The target is a GtrA/DPMS transmembrane domain-containing protein from unclassified Thermoplasmatales.

Target sequence, possibly one domain of the protein: MISHRLRDRMVELIRKNLFRSIKYSLSGYLGFFVLEIVTYLGLRLLGYSRIVEIDAVAFFTGVSLEFLVNEYWTTRNEGFHESSLRGIFIRLGKFQVLNLLGNIIAISIQLSLLHFFGIYPLLGNIIGSAIAFPFNYIIQMKSVWKINVVN

Starting nanobody, numbered sequentially along the chain: DVQLVESGGGLVNPGGSLRLSCAASGRTISNYNMGWFRQAPGKEREFVVAIFNHFFGDDAVSLEGRFTISRDNAKNTVYLQINSLRPEDTAVYYCASSGGRGGGGIRPLGAFAYWGQGTLVTVSS

Predicted starting complex, target first:
Amino acid sequence: MISHRLRDRMVELIRKNLFRSIKYSLSGYLGFFVLEIVTYLGLRLLGYSRIVEIDAVAFFTGVSLEFLVNEYWTTRNEGFHESSLRGIFIRLGKFQVLNLLGNIIAISIQLSLLHFFGIYPLLGNIIGSAIAFPFNYIIQMKSVWKINVVN
Amino acid sequence: DVQLVESGGGLVNPGGSLRLSCAASGRTISNYNMGWFRQAPGKEREFVVAIFNHFFGDDAVSLEGRFTISRDNAKNTVYLQINSLRPEDTAVYYCASSGGRGGGGIRPLGAFAYWGQGTLVTVSS
Repeated sequence: MISHRLRDRMVELIRKNLFRSIKYSLSGYLGFFVLEIVTYLGLRLLGYSRIVEIDAVAFFTGVSLEFLVNEYWTTRNEGFHESSLRGIFIRLGKFQVLNLLGNIIAISIQLSLLHFFGIYPLLGNIIGSAIAFPFNYIIQMKSVWKINVVN
Repeated sequence: DVQLVESGGGLVNPGGSLRLSCAASGRTISNYNMGWFRQAPGKEREFVVAIFNHFFGDDAVSLEGRFTISRDNAKNTVYLQINSLRPEDTAVYYCASSGGRGGGGIRPLGAFAYWGQGTLVTVSS
């Protein structure tokens, strides 16, 4: 067996996953920043009476931007990228739904830690996000762009 | 264990002013969205004023300019100043706190999880 070829393949796989996960994380941070700006502007322009609509628009806008960054940057040279309008909207829809479910799970973990164990909310948010992030990353890469990160 | 205790309610004349207090225990109020709501008899609970924590700083949002919110972090107390009181301001006023920290994470800004028992404000007609 040529160990040089196996070692080079292992290094390449590790390097691709590391860079992809960094790009994925940065896109999430950008999406969060946009979400905060949309929420701030919504409260200034529309007031609290529209808070449900403001939160919904902020989430949709932030996650849509996050999707676009991942579509055209994080996964640019790998995975499934059907260029039709239908294909893009299907991937966007998957990304939106998976992000919403991930947020619901993370919030549920945080509230359970606070309610049953009295854990300080910042620590609970960190714990919930740390648990949710690997599964969200793995699930989204596979479901949205057909990239298997576990192999 | 989070507790919010309102005080300062009472009977006031139209055009007067009143300051309500909300003493908090079980958390440090500077780290959370804090707000005031009111409920008049037969009506739904209505937003009055809140401080929202954002990534880039805190922002106060009010129903009207007559309502002002402030914090005293040393006393762990939030205040509602009501100016130019009107008979339609008659309601039970509730202090509220968000379930998670403001200024980040996954939580919608409109999620207030902890509530006080309320203090009655009556404006004579």

All structures and binding effects described here are computed predictions, not measurements.

## Step 1: Position 110

Changing G to W at position 110, in CDR3, makes computed binding go down. In the parent, the best design so far, the backbone of G110 hydrogen bonds to target Y48 and D55. The variant cannot be placed reliably on the target. A backbone lying this close probably leaves no room for an indole ring, so G110 stays.

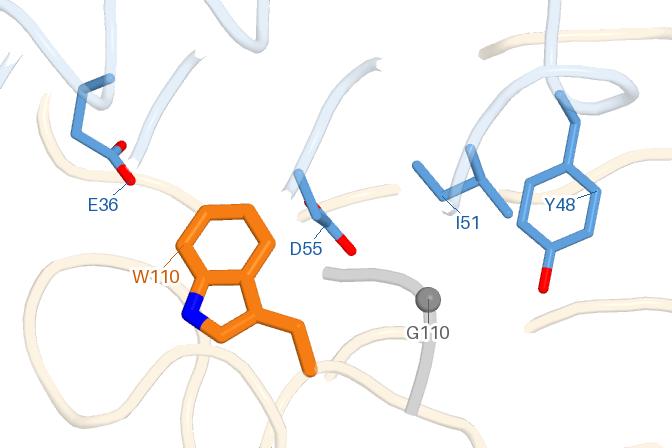
G to W at position 110, overlaid on the parent's pose near target E36, Y48, I51 and D55, with the old side chain gray, the new one orange and target residues blue. Dashes in these pictures mark polar contacts in a single prediction; the text counts only contacts that most of the models share.

## Step 2: Positions 55 and 59

With F to S at position 55 and D to G at position 59, both in CDR2, the design ranks worse. The parent's F55 rests against target F32, F33 and E36, while its D59 touches Y40 and forms a salt bridge with R44. The variant has no dependable binding pose. Losing the ring, the charge or both could be responsible, and neither change is kept.

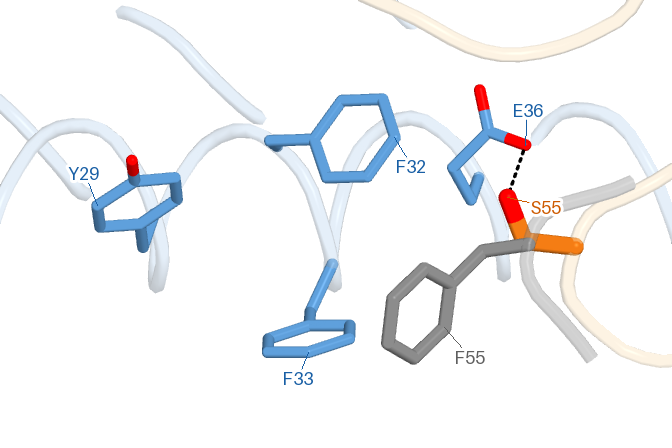
F to S at position 55, with target Y29, F32, F33 and E36.

## Step 3: Positions 27 and 109

R to F at position 27, in CDR1, comes with L to Y at position 109, in CDR3, and computed binding goes up. R27 only grazes target L114 and P121, whereas F27 lies against Y120. Y109 keeps the leucine's contact with target T39 and adds hydrogen bonds to E36 and, through its backbone, D55. Elsewhere, binder V2 meets target P121, and binder Y32 bonds to the backbone of target L122. Either new ring could contribute, and both enter the parent.

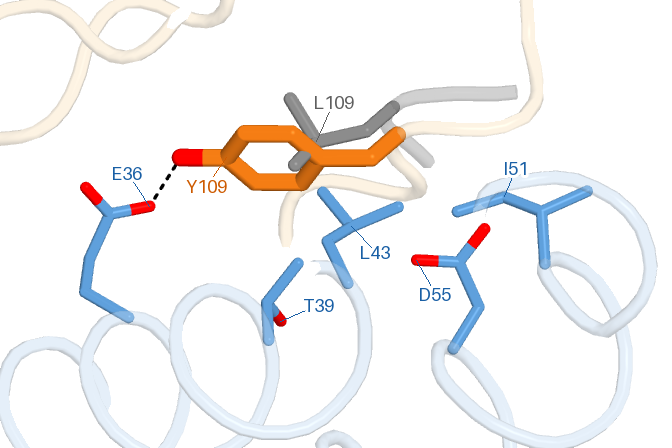
L to Y at position 109, with target E36, T39, L43, I51 and D55.

## Step 4: Position 112

The design ranks better with F to W at position 112, in CDR3. F112 leans against target Y48, and W112 hydrogen bonds to it. Tryptophan offers an aromatic surface with an NH donor, which plausibly suits a tyrosine partner. Binder V2 also gains contact with target L114, while binder Y114 loses target P121. W112 is carried forward.

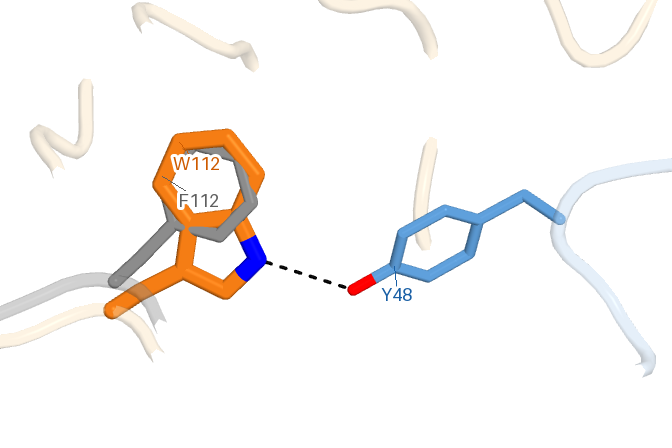
F to W at position 112, with target Y48.

## Step 5: Position 28

T to I at position 28, in CDR1, leaves computed binding about level. T28 hydrogen bonds to target Y120 through both backbone and side chain. I28 preserves the backbone bond and substitutes nonpolar contact for the hydroxyl's bond, apparently an even trade. The parent retains T28.

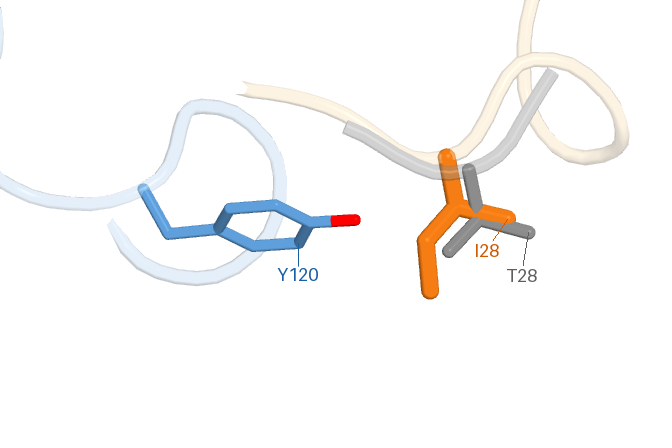
T to I at position 28, with target Y120.

## Step 6: Position 109

After Y to Q at position 109, the design ranks about the same. Glutamine reproduces the tyrosine's hydrogen bond to target E36, its contact with T39 and its backbone bond to D55. Binder R101 also forms a salt bridge with E36. The ring appears dispensable here, but with no gain, Y109 stays.

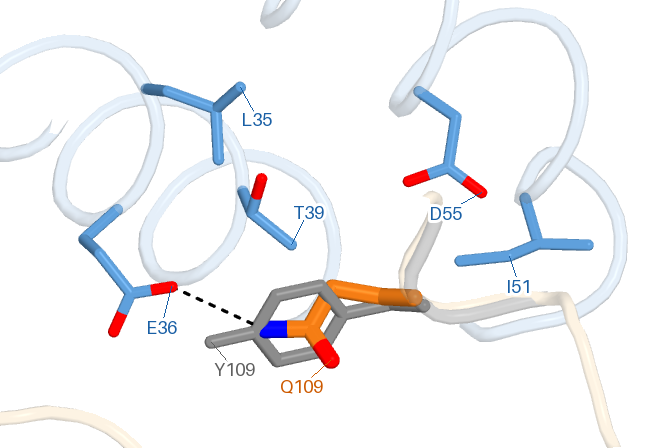
Y to Q at position 109, with target L35, E36, T39, I51 and D55.

## Step 7: Positions 27 and 106

Pairing F to V at position 27 with I to L at position 106, in CDR3, has little effect on computed binding. The smaller V27 gives up the ring's close contact with target Y120 and P121, and binder T28 loses its backbone bond to Y120. Both I106 and L106 only skim the target around N103. Unless the changes offset each other, the ring at 27 is not essential. Neither is adopted.

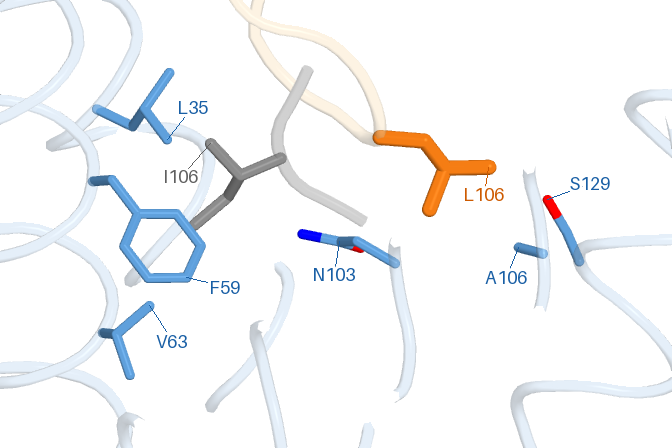
I to L at position 106, with target L35, F59, N103, A106 and S129.

## Step 8: Position 114

Y to W at position 114, in CDR3, ranks level with the parent. The tyrosine sits against target L114, while the tryptophan meets target P121 instead. Binder V2 loses target L114, and the salt bridge from binder R101 to target E36 appears. One nonpolar contact seems to replace another, and the tyrosine remains.

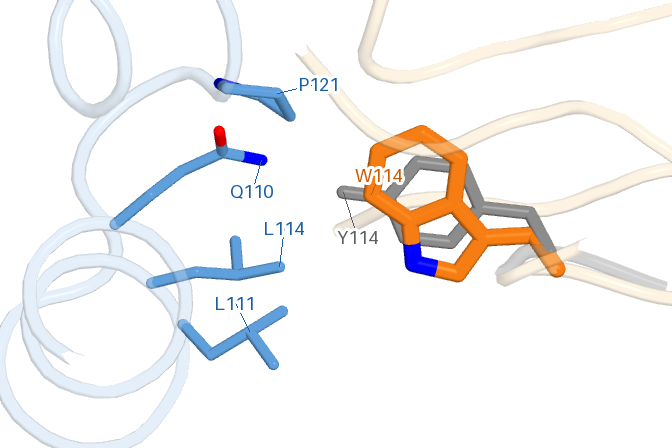
Y to W at position 114, with target Q110, L111, L114 and P121.

## Step 9: Positions 28 and 107

Computed binding holds steady with T to W at position 28 and R to Q at position 107, in CDR3. W28 has no lasting target contact, so the hydrogen bonds to Y120 disappear. Q107 lies against target I107 as the arginine does, suggesting that this contact needs no charge. New backbone bonds from binder R101 and G104 to target N125 and S129 may compensate for the loss. The parent is unchanged.

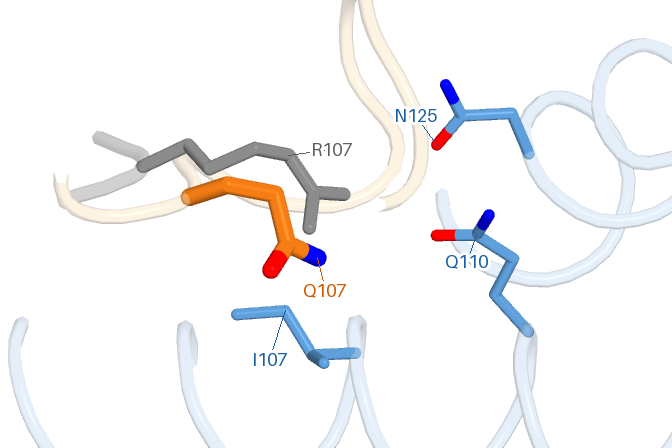
R to Q at position 107, with target I107, Q110 and N125.

## Step 10: Position 26

With G to V at position 26, in CDR1, the ranking hardly moves. Glycine merely brushes target Y120 and P121. Valine makes fuller contact with Y120, but binder T28 loses a hydrogen bond to that same residue. The effects may cancel, and G26 stays.

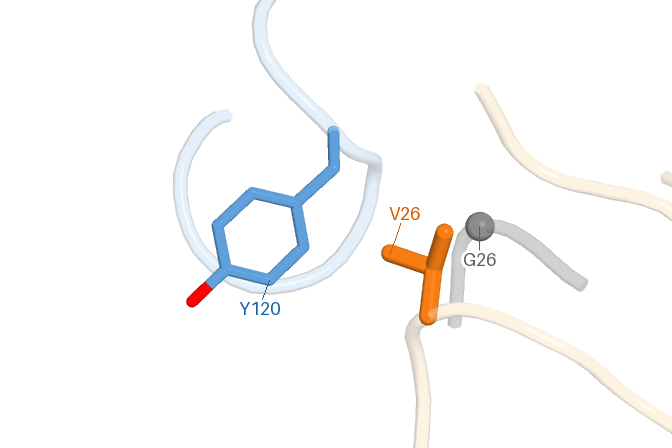
G to V at position 26, with target Y120.

## Step 11: Position 109

Y to I at position 109 leaves computed binding much as it is. Isoleucine cannot hydrogen bond to target E36, but it keeps the backbone bond to D55 and nestles against T39, I51 and D55. Binder R101 pairs with E36, while binder V2, F27 and T28 each lose some contact. Nonpolar packing, perhaps helped by R101, seems able to stand in for the tyrosine's bond. The change is not kept.

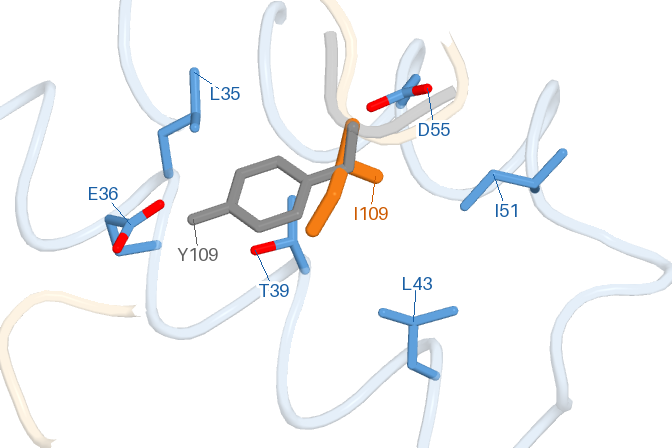
Y to I at position 109, with target E36, T39, L43, I51 and D55.

## Step 12: Position 55

The design ranks about the same with F to Y at position 55. Y55 keeps the contact with target F32 and the backbone bond to E36, but no longer lies against F33 or E36. Binder F56 picks up target I37. The site seems to accept either ring without rewarding a hydroxyl, so F55 remains.

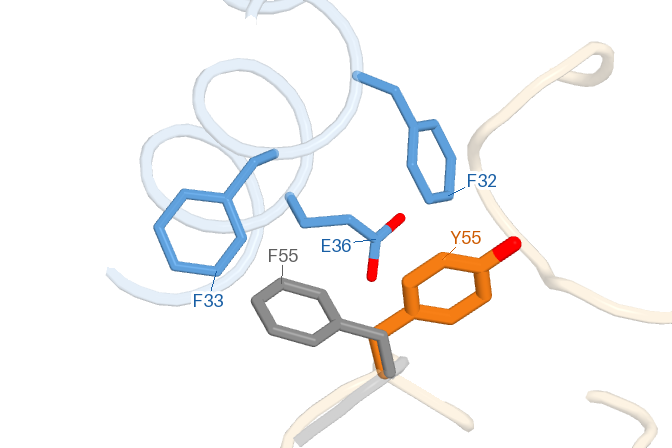
F to Y at position 55, with target F32, F33 and E36.

## Step 13: Position 103

G to F at position 103, in CDR3, brings no clear shift in computed binding. The glycine has no consistent partner, whereas phenylalanine spreads over target N103, A132, F133 and N136 and forms a backbone bond to N103. Binder F56 and R101 also gain contacts, while binder P108 loses target D55. The contacts do not explain why this broader footprint earns nothing. The glycine stays.

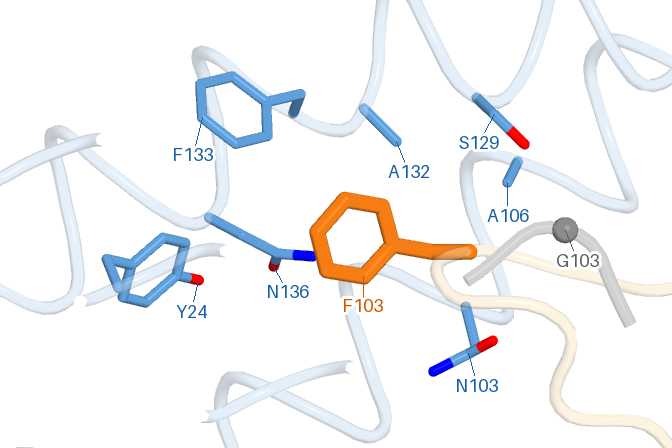
G to F at position 103, with the old binder overlaid on the new pose near target N103, A132, F133 and N136.

## Step 14: Positions 26 and 101

G to N at position 26, together with R to T at position 101 in CDR3, ranks alongside the parent. Position 26 still only grazes target Y120 and P121, and both residues at 101 make just faint contact with target N125. In this parent, neither side chain seems to have much to lose. Both changes are set aside.

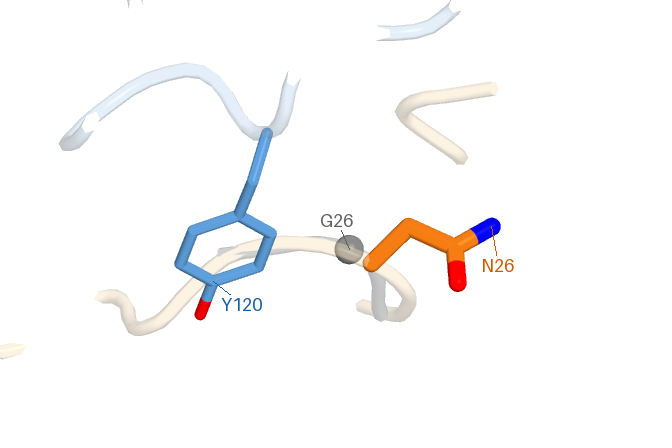
G to N at position 26, with target Y120.

## Step 15: Position 105

With G to E at position 105, in CDR3, computed binding goes up. The glycine scarcely reaches target F32 and N103. Glutamate lies along target I107 and N125 and hydrogen bonds to N125 and S129, whose amide and hydroxyl are natural donors for a carboxylate. Binder G99 gains a backbone bond to N125, and binder R101 forms its salt bridge with E36. Since that bridge also appears in steps with no gain, the bonds around N125 and S129 are the likelier cause. E105 joins the parent.

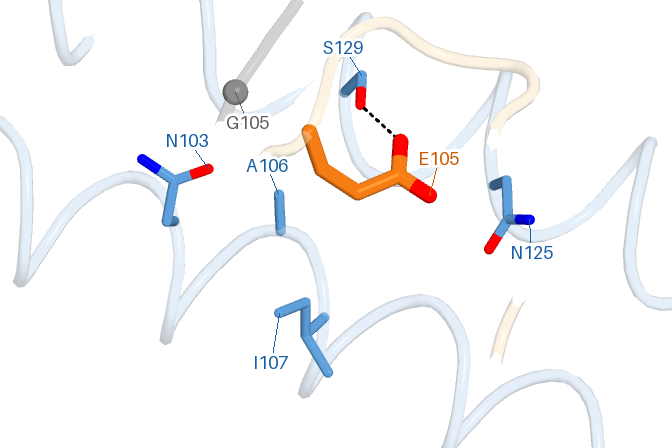
G to E at position 105, with target N103, A106, I107, N125 and S129.

## Step 16: Positions 101 and 109

The combination of R to L at position 101 and Y to L at position 109 ranks worse. R101 now rests against target F32 and pairs with E36, whereas L101 only brushes Q110 and N125. L109 keeps target T39 and the backbone bond to D55 but cannot bond to E36. Binder V2, H54 and E105 lose contacts too. Taking both polar partners from E36 may be costly, although the changes cannot be judged separately. The parent stands.

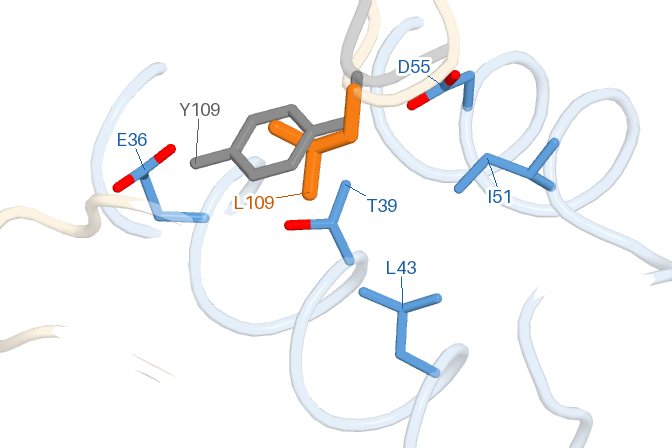
Y to L at position 109, with target E36, T39, L43, I51 and D55.

## Step 17: Position 109

Computed binding goes down with Y to V at position 109. Valine touches target T39 and I51 and keeps the backbone bond to D55, but the hydrogen bond to E36 is gone. Binder T28 also loses its bond to target Y120. Isoleucine loses these bonds without penalty in step 11, so valine may simply be too small to compensate, though the parents differ. Y109 is retained.

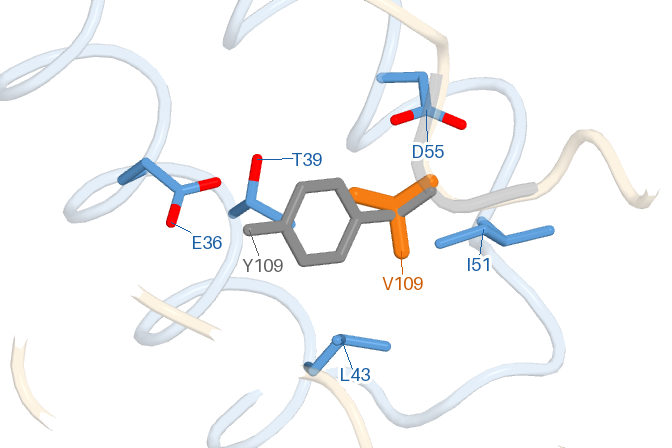
Y to V at position 109, with target E36, T39, L43, I51 and D55.

## The resulting design

The best design comes from step 15 and carries R to F at position 27, G to E at position 105, L to Y at position 109 and F to W at position 112. It ranks far better than the start in computed binding, and its predicted interface is moderately confident.

Final sequence: DVQLVESGGGLVNPGGSLRLSCAASGFTISNYNMGWFRQAPGKEREFVVAIFNHFFGDDAVSLEGRFTISRDNAKNTVYLQINSLRPEDTAVYYCASSGGRGGGEIRPYGAWAYWGQGTLVTVSS

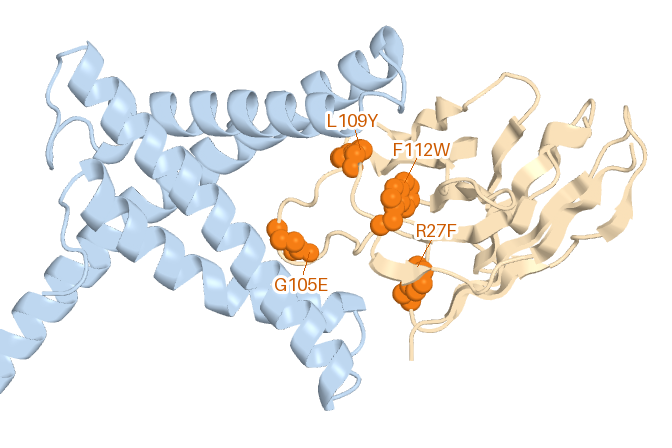
The final complex, with the target pale blue, the binder pale orange and side chains that differ from the start as orange spheres.

## What the target wants

The predictions favor aromatic side chains at binder positions 55 and 56, against target F32, F33, E36 and Y40, with binder D59 facing target R44. Binder H54, R101 and Y109 give target E36 polar partners. At 109, glutamine or isoleucine serves about as well as tyrosine in the parent tested.

Around target Y48, the modelled interface uses binder F37, F47 and F52 and prefers tryptophan to phenylalanine at 112. Nearby, glycine at 110 keeps the backbone close to target D55. At 105, the predictions favor glutamate, which can accept hydrogen bonds from target N125 and S129.

Changes at binder positions 26, 28, 103 and 114 bring no predicted gain, even when they add contacts. The predictions argue against tryptophan at 110, valine at 109, cutting back the side chains at 55 and 59 together, and making both 101 and 109 leucine.